# Side-chain substitutions in a minibinder against a GPP34 family phosphoprotein

The target was a GPP34 family phosphoprotein from *Arsenicicoccus*.

Target sequence: MQLAEELLLLLTDDETGRMAVPERTLDLAVAGGALSELGAVERVRVVQEHEHVLGSLGQPVQSGRLVIDDEVSHTPDPVLDGALEVFRGMQGRKLTNVLPIMGRALYPTLHRDLAEQGVLRREAPQRQSMIPRTSWVAVDSSHEDAIRRHLGDVLLRDAEPDDRARHLIGLLHAIGAVLVAMPELEVDRERALQTALEVRSLTDVHGPCGRVLAAVDELMAR

Starting sequence of the 63-residue minibinder: MTERAKKAIAELRAAKKRMDFVGYTDSESLAVLIEIIEKFDLNPSEARDVLDVYFELFSDFYQ

This is the structural model for those sequences.
């Protein structure tokens, strides 16, 4: 299961399929998760000051922006492949423009993959509803429960974060959704939020994940 | 809708007509979209208006 899928599950109500955060906030979480994972698996990298890199339309790319590593074409993971395909058109662009587009573009891929895993199912619109929309509800919450237990070990029980917990907590902190994702933290919210900040600070601010978090911060501050 | 968003949408529609003639990939259509957003220096609300039109015009993206 990919970071973007985990964030979608953490920020969506299992029974209703409703978003627990505003739609634009969920878009940033999903895009941030996808790009952070591509960075972690070294499919996306930061352009260095000495490089001369061209973007998708042949334009020069500024240093500090994210581009695809051209030595890698695709993955066996359909979510990572979908994320690469979406990002390929937008590589080298300002992340504050990329993230909202990428998040919106990934939902069909994420929902299809989670349904194929037997985690979600599509629910038909209710006939009597005047607001017809497709929703996705949980069929199997065991993956989401395992994610929450793992994050609780780090945030409540002082366990050392692994790379996946670091990425999840960093993004949840950046969008202000740590307590939304982990309501049980309310018993000691100030300490839990401080722990989340400390975990986030482990991210290299000059790497792909650090660039993503900075762009999320900027978008959330608007 | 702001005038910048309206102009960006008009440019997006014109690009769609040209791209339909020659063919395009999903990544090519996204490259055009973000180029337009950056060209007009759209704020988040304006960018969302353009993005909604993009997904309507490029509905094959969801097929």
């Amino acid at each position: 299961m990919q970071l973007a899928e985990e964030l979608l599950l953490l920020l969506t109500d299992d029974e209703t399929g409703r978003m627990a955060v505003p739609e634009r906030t969920l878009d940033l979480a999903v895009a941030g998760g996808a790009l952070s994972e591509l960075g972690a698996v070294e499919r996306v990298r930061v352009v260095q000051e000495h490089e001369h890199v061209l973007g998708s339309l042949g334009q020069p790319v500024q240093s500090g922006r994210l581009v695809i590593d051209d030595e890698v074409s695709h993955t066996p993971d359909p979510v990572l492949d979908g994320a690469l395909e979406v990002f390929r058109g937008m590589q080298g662009r300002k992340l504050t423009n990329v993230l909202p587009i990428m998040g919106r573009a990934l939902y069909p891929t994420l929902h299809r993959d989670l349904a194929e895993q037997g985690v979600l199912r599509r629910e038909a619109p209710q006939r009597q509803s005047m607001i017809p929309r497709t929703s996705w509800v949980a069929v199997d919450s065991s993956h989401e429960d395992a994610i929450r237990r793992h994050l609780g070990d780090v945030l409540l029980r002082d366990a050392e974060p692994d790379d996946r917990a670091r990425h999840l907590i960093g993004l949840l902190h950046a969008i202000g959704a740590v307590l939304v994702a982990m309501p049980e933290l309310e018993v000691d919210r100030e300490r839990a939020l401080q722990t989340a900040l400390e975990v986030r600070s482990l991210t290299d601010v000059h790497g792909p994940c650090g660039r993503v978090l900075a762009a999320v911060d900027e978008l959330m501050a608007r | 809708m702001t005038e910048r968003a309206k102009k960006a949408i008009a440019e997006l529609r014109a690009a769609k007509k040209r791209m339909d003639f020659v063919g395009y990939t999903d990544s090519e259509s996204l490259a055009v979209l973000i180029e337009i957003i950056e060209k007009f220096d759209l704020n988040p609300s304006e960018a969302r208006d353009v993005l909604d039109v993009y997904f309507e015009l490029f509905s094959d993206f969801y097929q």

All structures and binding outcomes described here were predicted by computation, and none was measured in an experiment.

## Hydrophobic positions on helices 2 and 3

The first variant, Phe55Lys in helix 3 of the binder, was predicted to be damaging. In the starting design, the phenylalanine ring lay against Arg104 and Ala105 of the target. With lysine in its place, the binder could not be positioned reliably, so no new contacts could be assigned. An aromatic ring is well suited to covering an alanine methyl group and the hydrocarbon stretch of an arginine. Lysine probably gave up that cover while bringing a positive charge close to another. The starting design remained the incumbent, the best design so far.

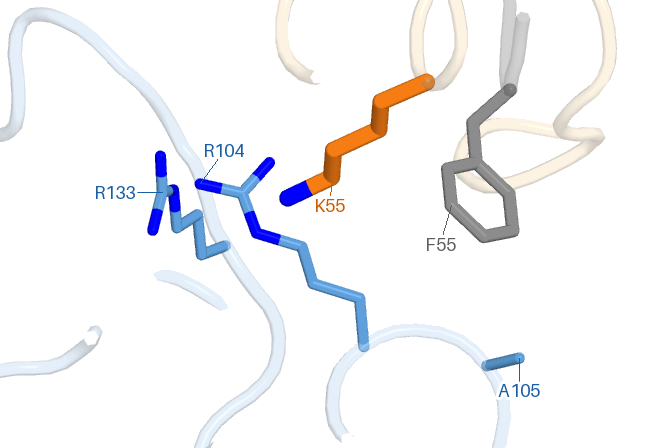
Phe55Lys beside target residues Arg104, Ala105 and Arg133, with the old side chain in gray, the new one in orange and the target's residues in blue. Only one of the repeated predictions is pictured each time, with dashes for its possible hydrogen bonds; some don't hold up in repeat predictions, and the text doesn't count them.

With Leu30Asn, in helix 2, the modelled interaction became weaker. The binder's leucine had rested on Val86 of the target, a simple pairing of aliphatic side chains, whereas the variant yielded no trustworthy arrangement of the complex. A plausible reason was that the asparagine amide, which needs hydrogen-bonding partners, made a poor match for a nonpolar surface. The substitution was not kept.

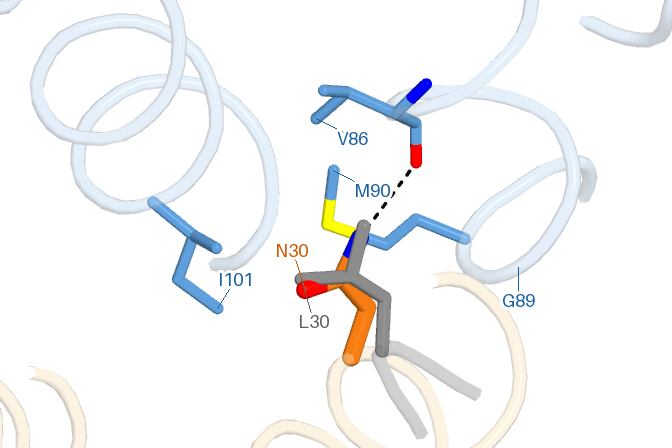
Leu30Asn with Val86, Gly89, Met90 and Ile101 of the target.

Phe40Asn, near the end of helix 2, outperformed the starting design in silico by a wide margin. Neither the old nor the new side chain kept up any contact with the target, so the contacts did not explain the gain. Exchanging a wholly nonpolar side chain for one with a polar group may have favored the binder's own fold, although this remained conjecture. The variant became the incumbent, and Asn40 was carried forward.

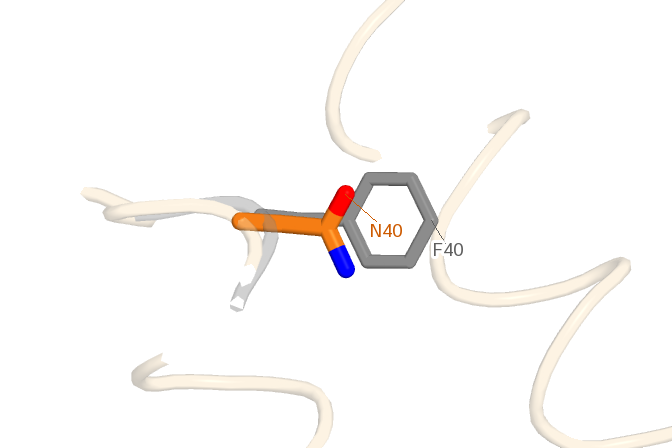
Phe40Asn on the binder, with no target residue near enough to be drawn.

In helix 3, Leu51Glu was computed to be highly favorable. The leucine had lain against Ile101 and Arg104 of the target. The glutamate retained the contact with Ile101, and the binder's Arg48, one helical turn away, now settled against target Arg104. An acidic side chain may have suited the neighborhood of these arginines, but the benefit could equally have come from removing a bulky hydrophobic group and letting the surrounding residues adjust. This comparison could not separate the two explanations. Glu51 joined Asn40 in the new incumbent.

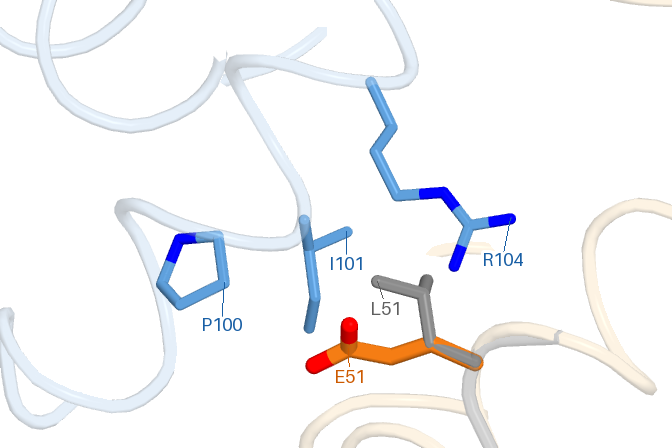
Leu51Glu with target residues Pro100, Ile101 and Arg104.

At the same position, Glu51Ile left the design far less likely to bind, by the model. Where the glutamate had touched Ile101 of the target, the isoleucine reached Met90 as well, but the binder as a whole sat differently on the target. The added contact therefore belonged to another arrangement of the complex. Since leucine and isoleucine both fared much worse than glutamate, a large aliphatic side chain here seemed to interfere with the preferred seating of the binder. Glu51 was retained.

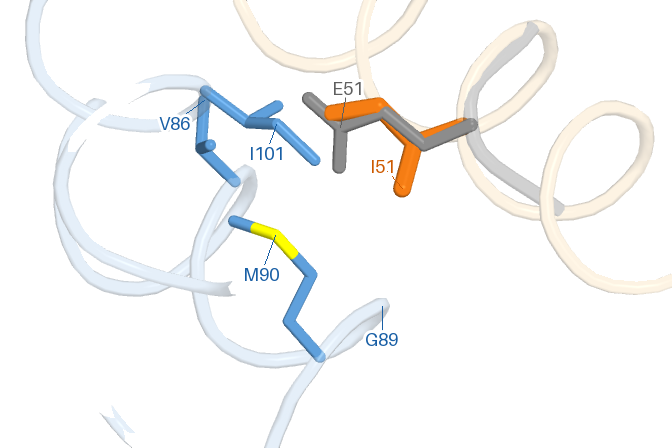
Glu51Ile with target residues Val86, Gly89, Met90 and Ile101, the earlier binder being superimposed on the variant's pose.

## Helix 3 near Arg24 of the target

Pro44Ile, at the beginning of helix 3, was predicted to be tolerated, with no clear gain or loss. The proline had leaned on Arg222 of the target, and the isoleucine extended this contact to Leu219. Elsewhere, the backbone of binder Ser27 acquired a hydrogen bond to target Glu85, while binder Ile37 drew away from target Asn97. These small changes may have offset one another, or may each have mattered little. The incumbent kept its proline.

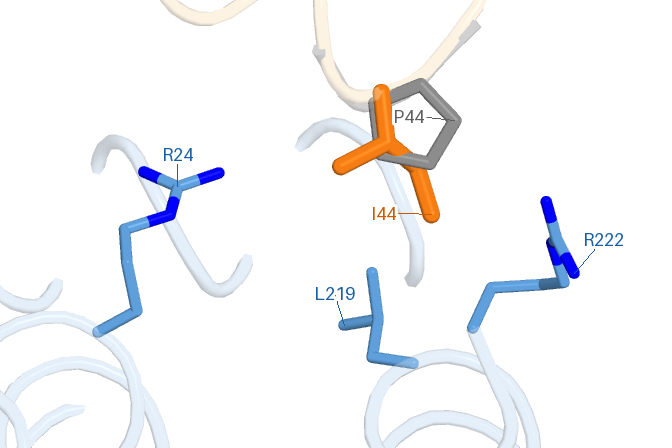
Pro44Ile alongside the target's Arg24, Leu219 and Arg222.

The charge reversal Arg48Glu, a turn further along helix 3, made the modelled interaction much weaker. In the incumbent, Arg48 formed salt bridges with Glu23 and Asp27 of the target and lay against Arg104 despite their like charges. The glutamate kept none of these contacts and instead touched target Arg24. The disturbance spread to helix 2, where binder Ile34 lost its contact with target Val98, binder Ile37 parted from target Asn97, and binder Glu38 lost its hydrogen bond to the backbone of target Lys94.

Judged by the nearby Arg104 alone, an acidic residue might have looked attractive. The outcome suggested that the target's Glu23 and Asp27 governed the preference at this position, and that pairing with them helped to hold the rest of the interface in register. Arg48 stayed.

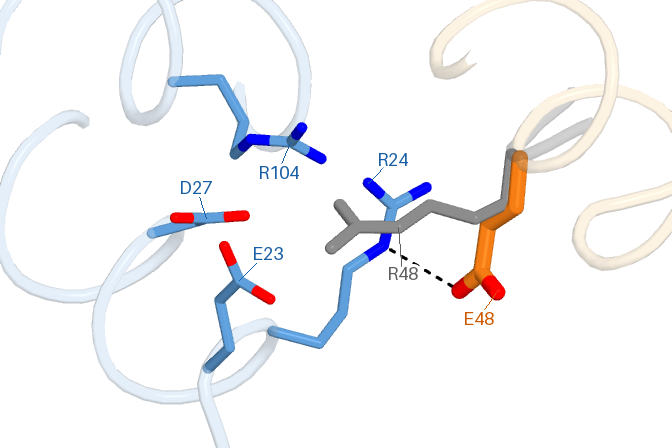
Arg48Glu among target residues Glu23, Arg24, Asp27 and Arg104.

## The middle of helix 2

Ile34Val performed about as well as the incumbent in silico. The binder's isoleucine occupied a central position, surrounded by Met90, Arg93, Asn97, Val98 and Ile101 of the target. Valine, shorter by one carbon, still met Met90 and Arg93 but no longer reached the others. A smaller side chain with the same branched, nonpolar character was apparently sufficient, which illustrated that a residue with many neighbors need not be sensitive to a conservative trim. The variant offered no advantage and was set aside.

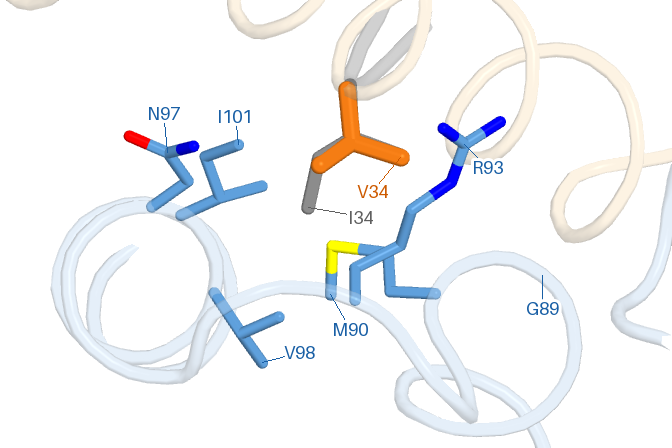
Ile34Val with Gly89, Met90, Arg93, Asn97, Val98 and Ile101 of the target.

The neighboring substitution Leu33Ile was computed to be neutral. Both isomers lay against Ile101 of the target, although in the variant the binder's Ile34 lost its own contact with that residue. Moving the branch point of the side chain preserved its volume and hydrophobicity, and this probably sufficed to keep the target's isoleucine covered. Leu33 remained in the incumbent.

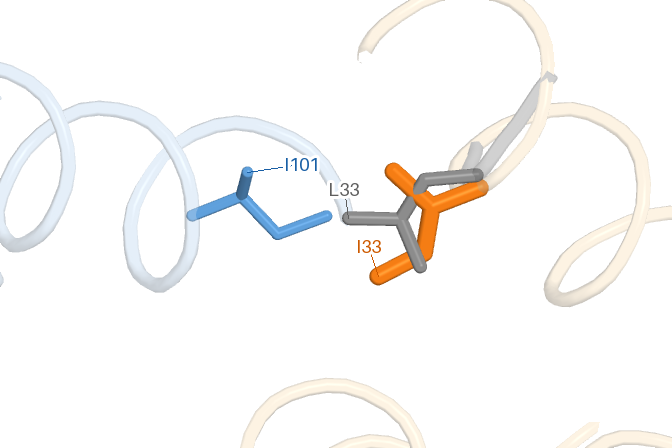
Leu33Ile next to target Ile101.

Glu35Trp left the strength of the modelled interaction essentially unchanged. The glutamate had touched Leu57, in a loop of the target, and formed a salt bridge with target Arg93. Tryptophan maintained the contact with Leu57 but could not supply the ion pair. Either that salt bridge contributed little, perhaps because the binder's Glu38 also paired with Arg93, or the larger ring compensated for its loss. The substitution was not carried forward.

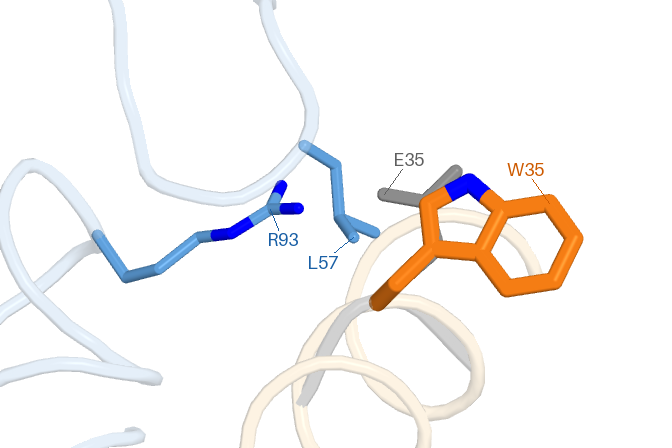
Glu35Trp with the target's Leu57 and Arg93.

Glu35Gln, at the same site, was neither more nor less likely to bind than the incumbent, by the model. Glutamine lay against both Leu57 and Arg93 of the target and replaced the salt bridge to the arginine with a hydrogen bond. An acid, a neutral amide and a large aromatic had now given similar outcomes, suggesting that the negative charge at binder position 35 was dispensable. Glu35 was left in place.

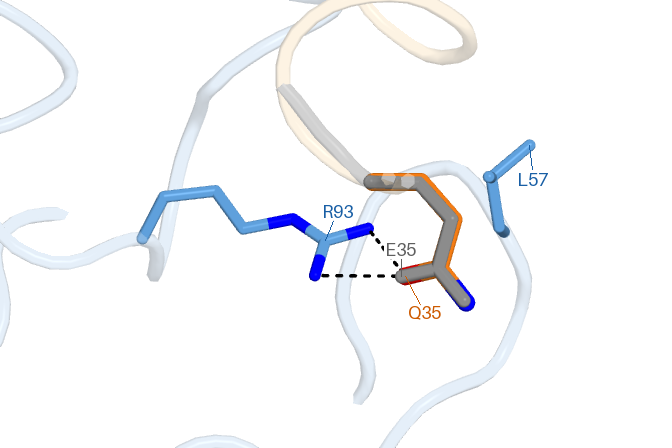
Glu35Gln with Leu57 and Arg93 of the target.

## The flanks of helix 2 and the adjoining face of helix 3

Asp26Leu, near the start of helix 2, was predicted to be advantageous. The aspartate had made no lasting contact with the target, whereas the leucine rested against target Glu85. The adjacent binder residue, Ser27, also changed partners: its hydrogen bond moved from the backbone of target Gly89 to that of Glu85, and it came into contact with Arg88. Removing a negative charge from the vicinity of Glu85 plausibly allowed this end of the helix to settle against the target, and the longer reach of the new side chain may have helped. The variant became the incumbent, carrying Leu26 together with Asn40 and Glu51.

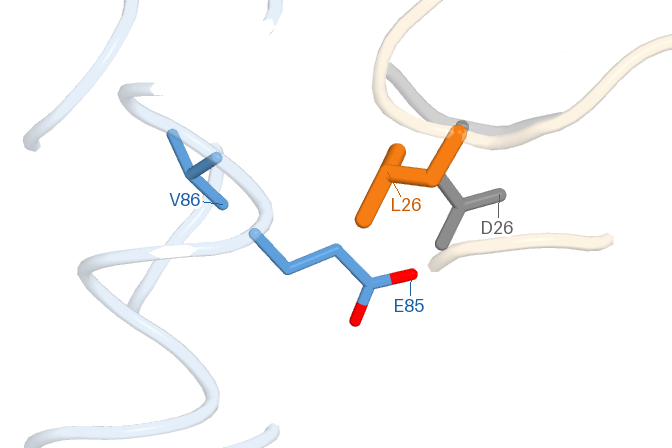
Asp26Leu beside target residues Glu85 and Val86.

Against this incumbent, Ala31Val in helix 2 made no appreciable difference in silico. Both side chains fitted against Leu57 and Gly89 of the target, although the binder's Ser27 lost its contact with target Arg88 in the variant. The site appeared to have room for the additional methyl groups without rewarding them, and the alanine was kept.

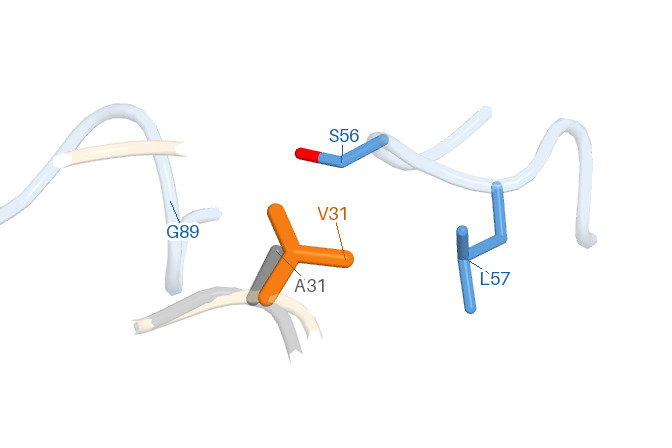
Ala31Val with Ser56, Leu57 and Gly89 of the target.

Glu51Ala, in helix 3, was predicted to be tolerated and ranked level with the incumbent. By this stage, the binder's Glu51 both touched target Ile101 and formed a salt bridge with target Arg104. Alanine only grazed these residues. In addition, binder Arg48 lost its salt bridge to target Asp27 and its contact with Arg104, and binder Ile34 separated from target Ile101.

This variant helped to interpret the earlier results at position 51. Because alanine could stand in for glutamate, at least in this background, the large gain from Leu51Glu probably owed more to removing the leucine than to adding a charge. The poor showing of isoleucine agreed with that reading. The incumbent kept Glu51.

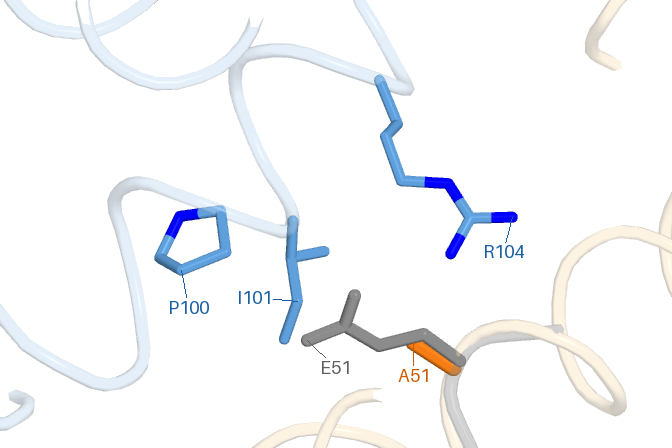
Glu51Ala alongside target residues Pro100, Ile101 and Arg104.

With Leu30Ala, in helix 2, the modelled interaction was about as strong as before. The leucine had covered Val86 of the target, while the alanine made only glancing contact with Val86, Gly89 and Met90. The binder's Leu26 now reached Val86, and the backbone of its Gln63 gained a hydrogen bond to target Arg112. In exchange, binder Ser27 lost contact with target Arg88, binder Glu51 lost its salt bridge to target Arg104, and binder Tyr62 moved off target Pro108.

The contrast with Leu30Asn suggested that this position accepted a loss of bulk more readily than a polar group. However, asparagine had been tested in the starting design, which had no Leu26 to take over the contact, so the two results were not strictly comparable. Leu30 was retained.

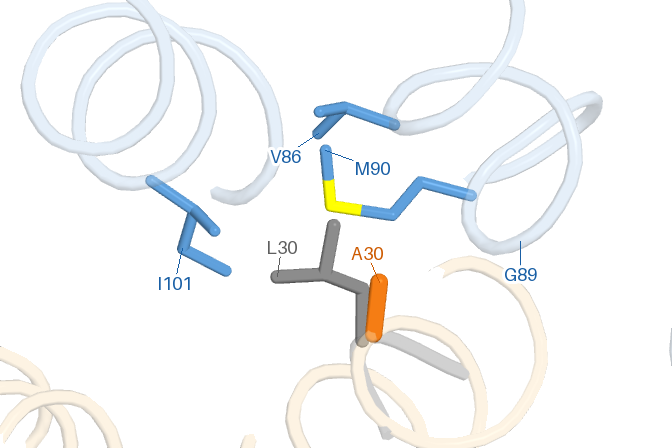
Leu30Ala with the target's Val86, Gly89, Met90 and Ile101.

Leu26Arg was computed to be no more and no less favorable than the incumbent. Like the leucine, the arginine lay against Glu85 of the target, and it added a salt bridge to that residue, while the binder's Ser27 lost its contact with target Arg88. A hydrophobic residue and a basic one thus served about equally well. Both could reach Glu85 and neither carried the negative charge of the original aspartate, which made these shared properties the likeliest source of the earlier gain. Leu26 stayed.

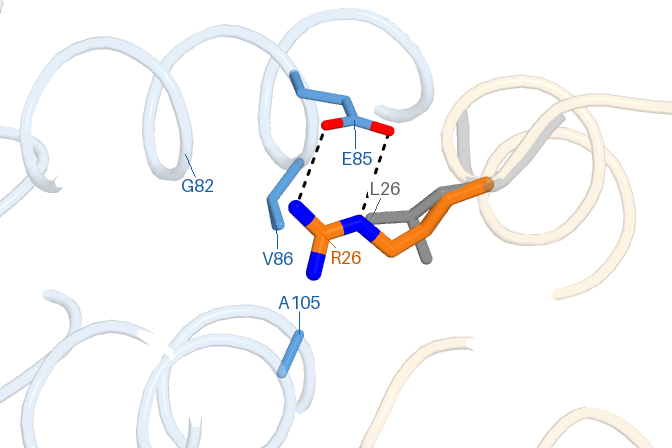
Leu26Arg with target residues Gly82, Glu85, Val86 and Ala105.

Asn40Tyr, toward the other end of helix 2, matched the incumbent in silico. Neither side chain engaged the target in any sustained way. Since tyrosine differs from the original phenylalanine only by a hydroxyl group, aromatic bulk alone was unlikely to have been the drawback of Phe40. The polar group present in both asparagine and tyrosine may have mattered, or the intervening substitutions may have made the position less sensitive; the contacts gave no answer. The substitution was not adopted.

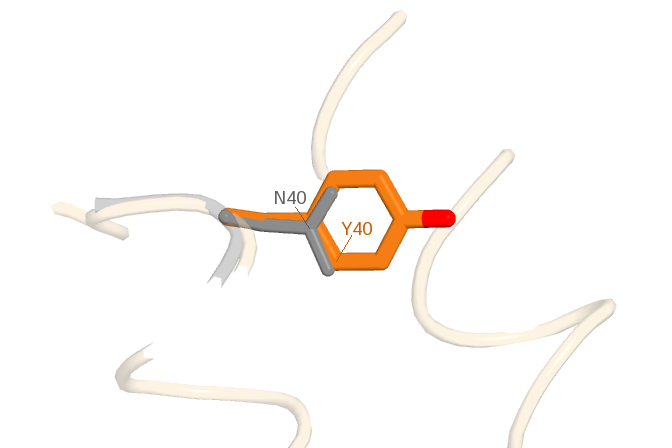
Asn40Tyr on the binder, with no target residue within drawing range.

## The interface as a whole

The best design overall was Asp26Leu/Phe40Asn/Leu51Glu. By the model, it was far more likely to bind than the starting design, and its interface was predicted with confidence.

Final sequence: MTERAKKAIAELRAAKKRMDFVGYTLSESLAVLIEIIEKNDLNPSEARDVEDVYFELFSDFYQ

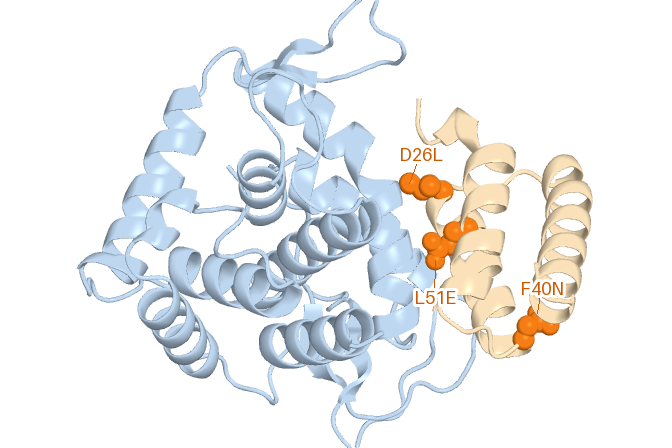
The whole final complex, with the target in pale blue, the binder in pale orange and the side chains of Asp26Leu/Phe40Asn/Leu51Glu as orange spheres.

The predictions favored a binder that laid a nonpolar face of helix 2, formed by positions 30, 31, 33, 34 and 37, along the target surface running from Val86 to Ile101. Exact shape seemed to matter little, since modest aliphatic exchanges at positions 30, 31, 33 and 34 were individually tolerated. Helix 3 showed sharper preferences. Arginine was strongly favored over glutamate at position 48, facing the target's Glu23 and Asp27, and phenylalanine over lysine at position 55, facing its Arg104 and Ala105. The binder's Glu38 and Asp52 formed salt bridges with target Arg93 and Arg104, respectively, but like its Ser27, Ile37 and Tyr62 they were never varied, so their importance was untested.

Elsewhere on the binder, the predictions favored leucine or arginine at position 26, glutamate or alanine at position 51 and, for reasons the contacts did not reveal, asparagine or tyrosine at position 40. Positions 35 and 44 accepted every replacement tried. The features to avoid, by the model, were an acidic side chain at position 26 or 48, where the target presented acids of its own, a large aliphatic residue at 51 and, at least in the starting background, lysine at 55, asparagine at 30 and phenylalanine at 40.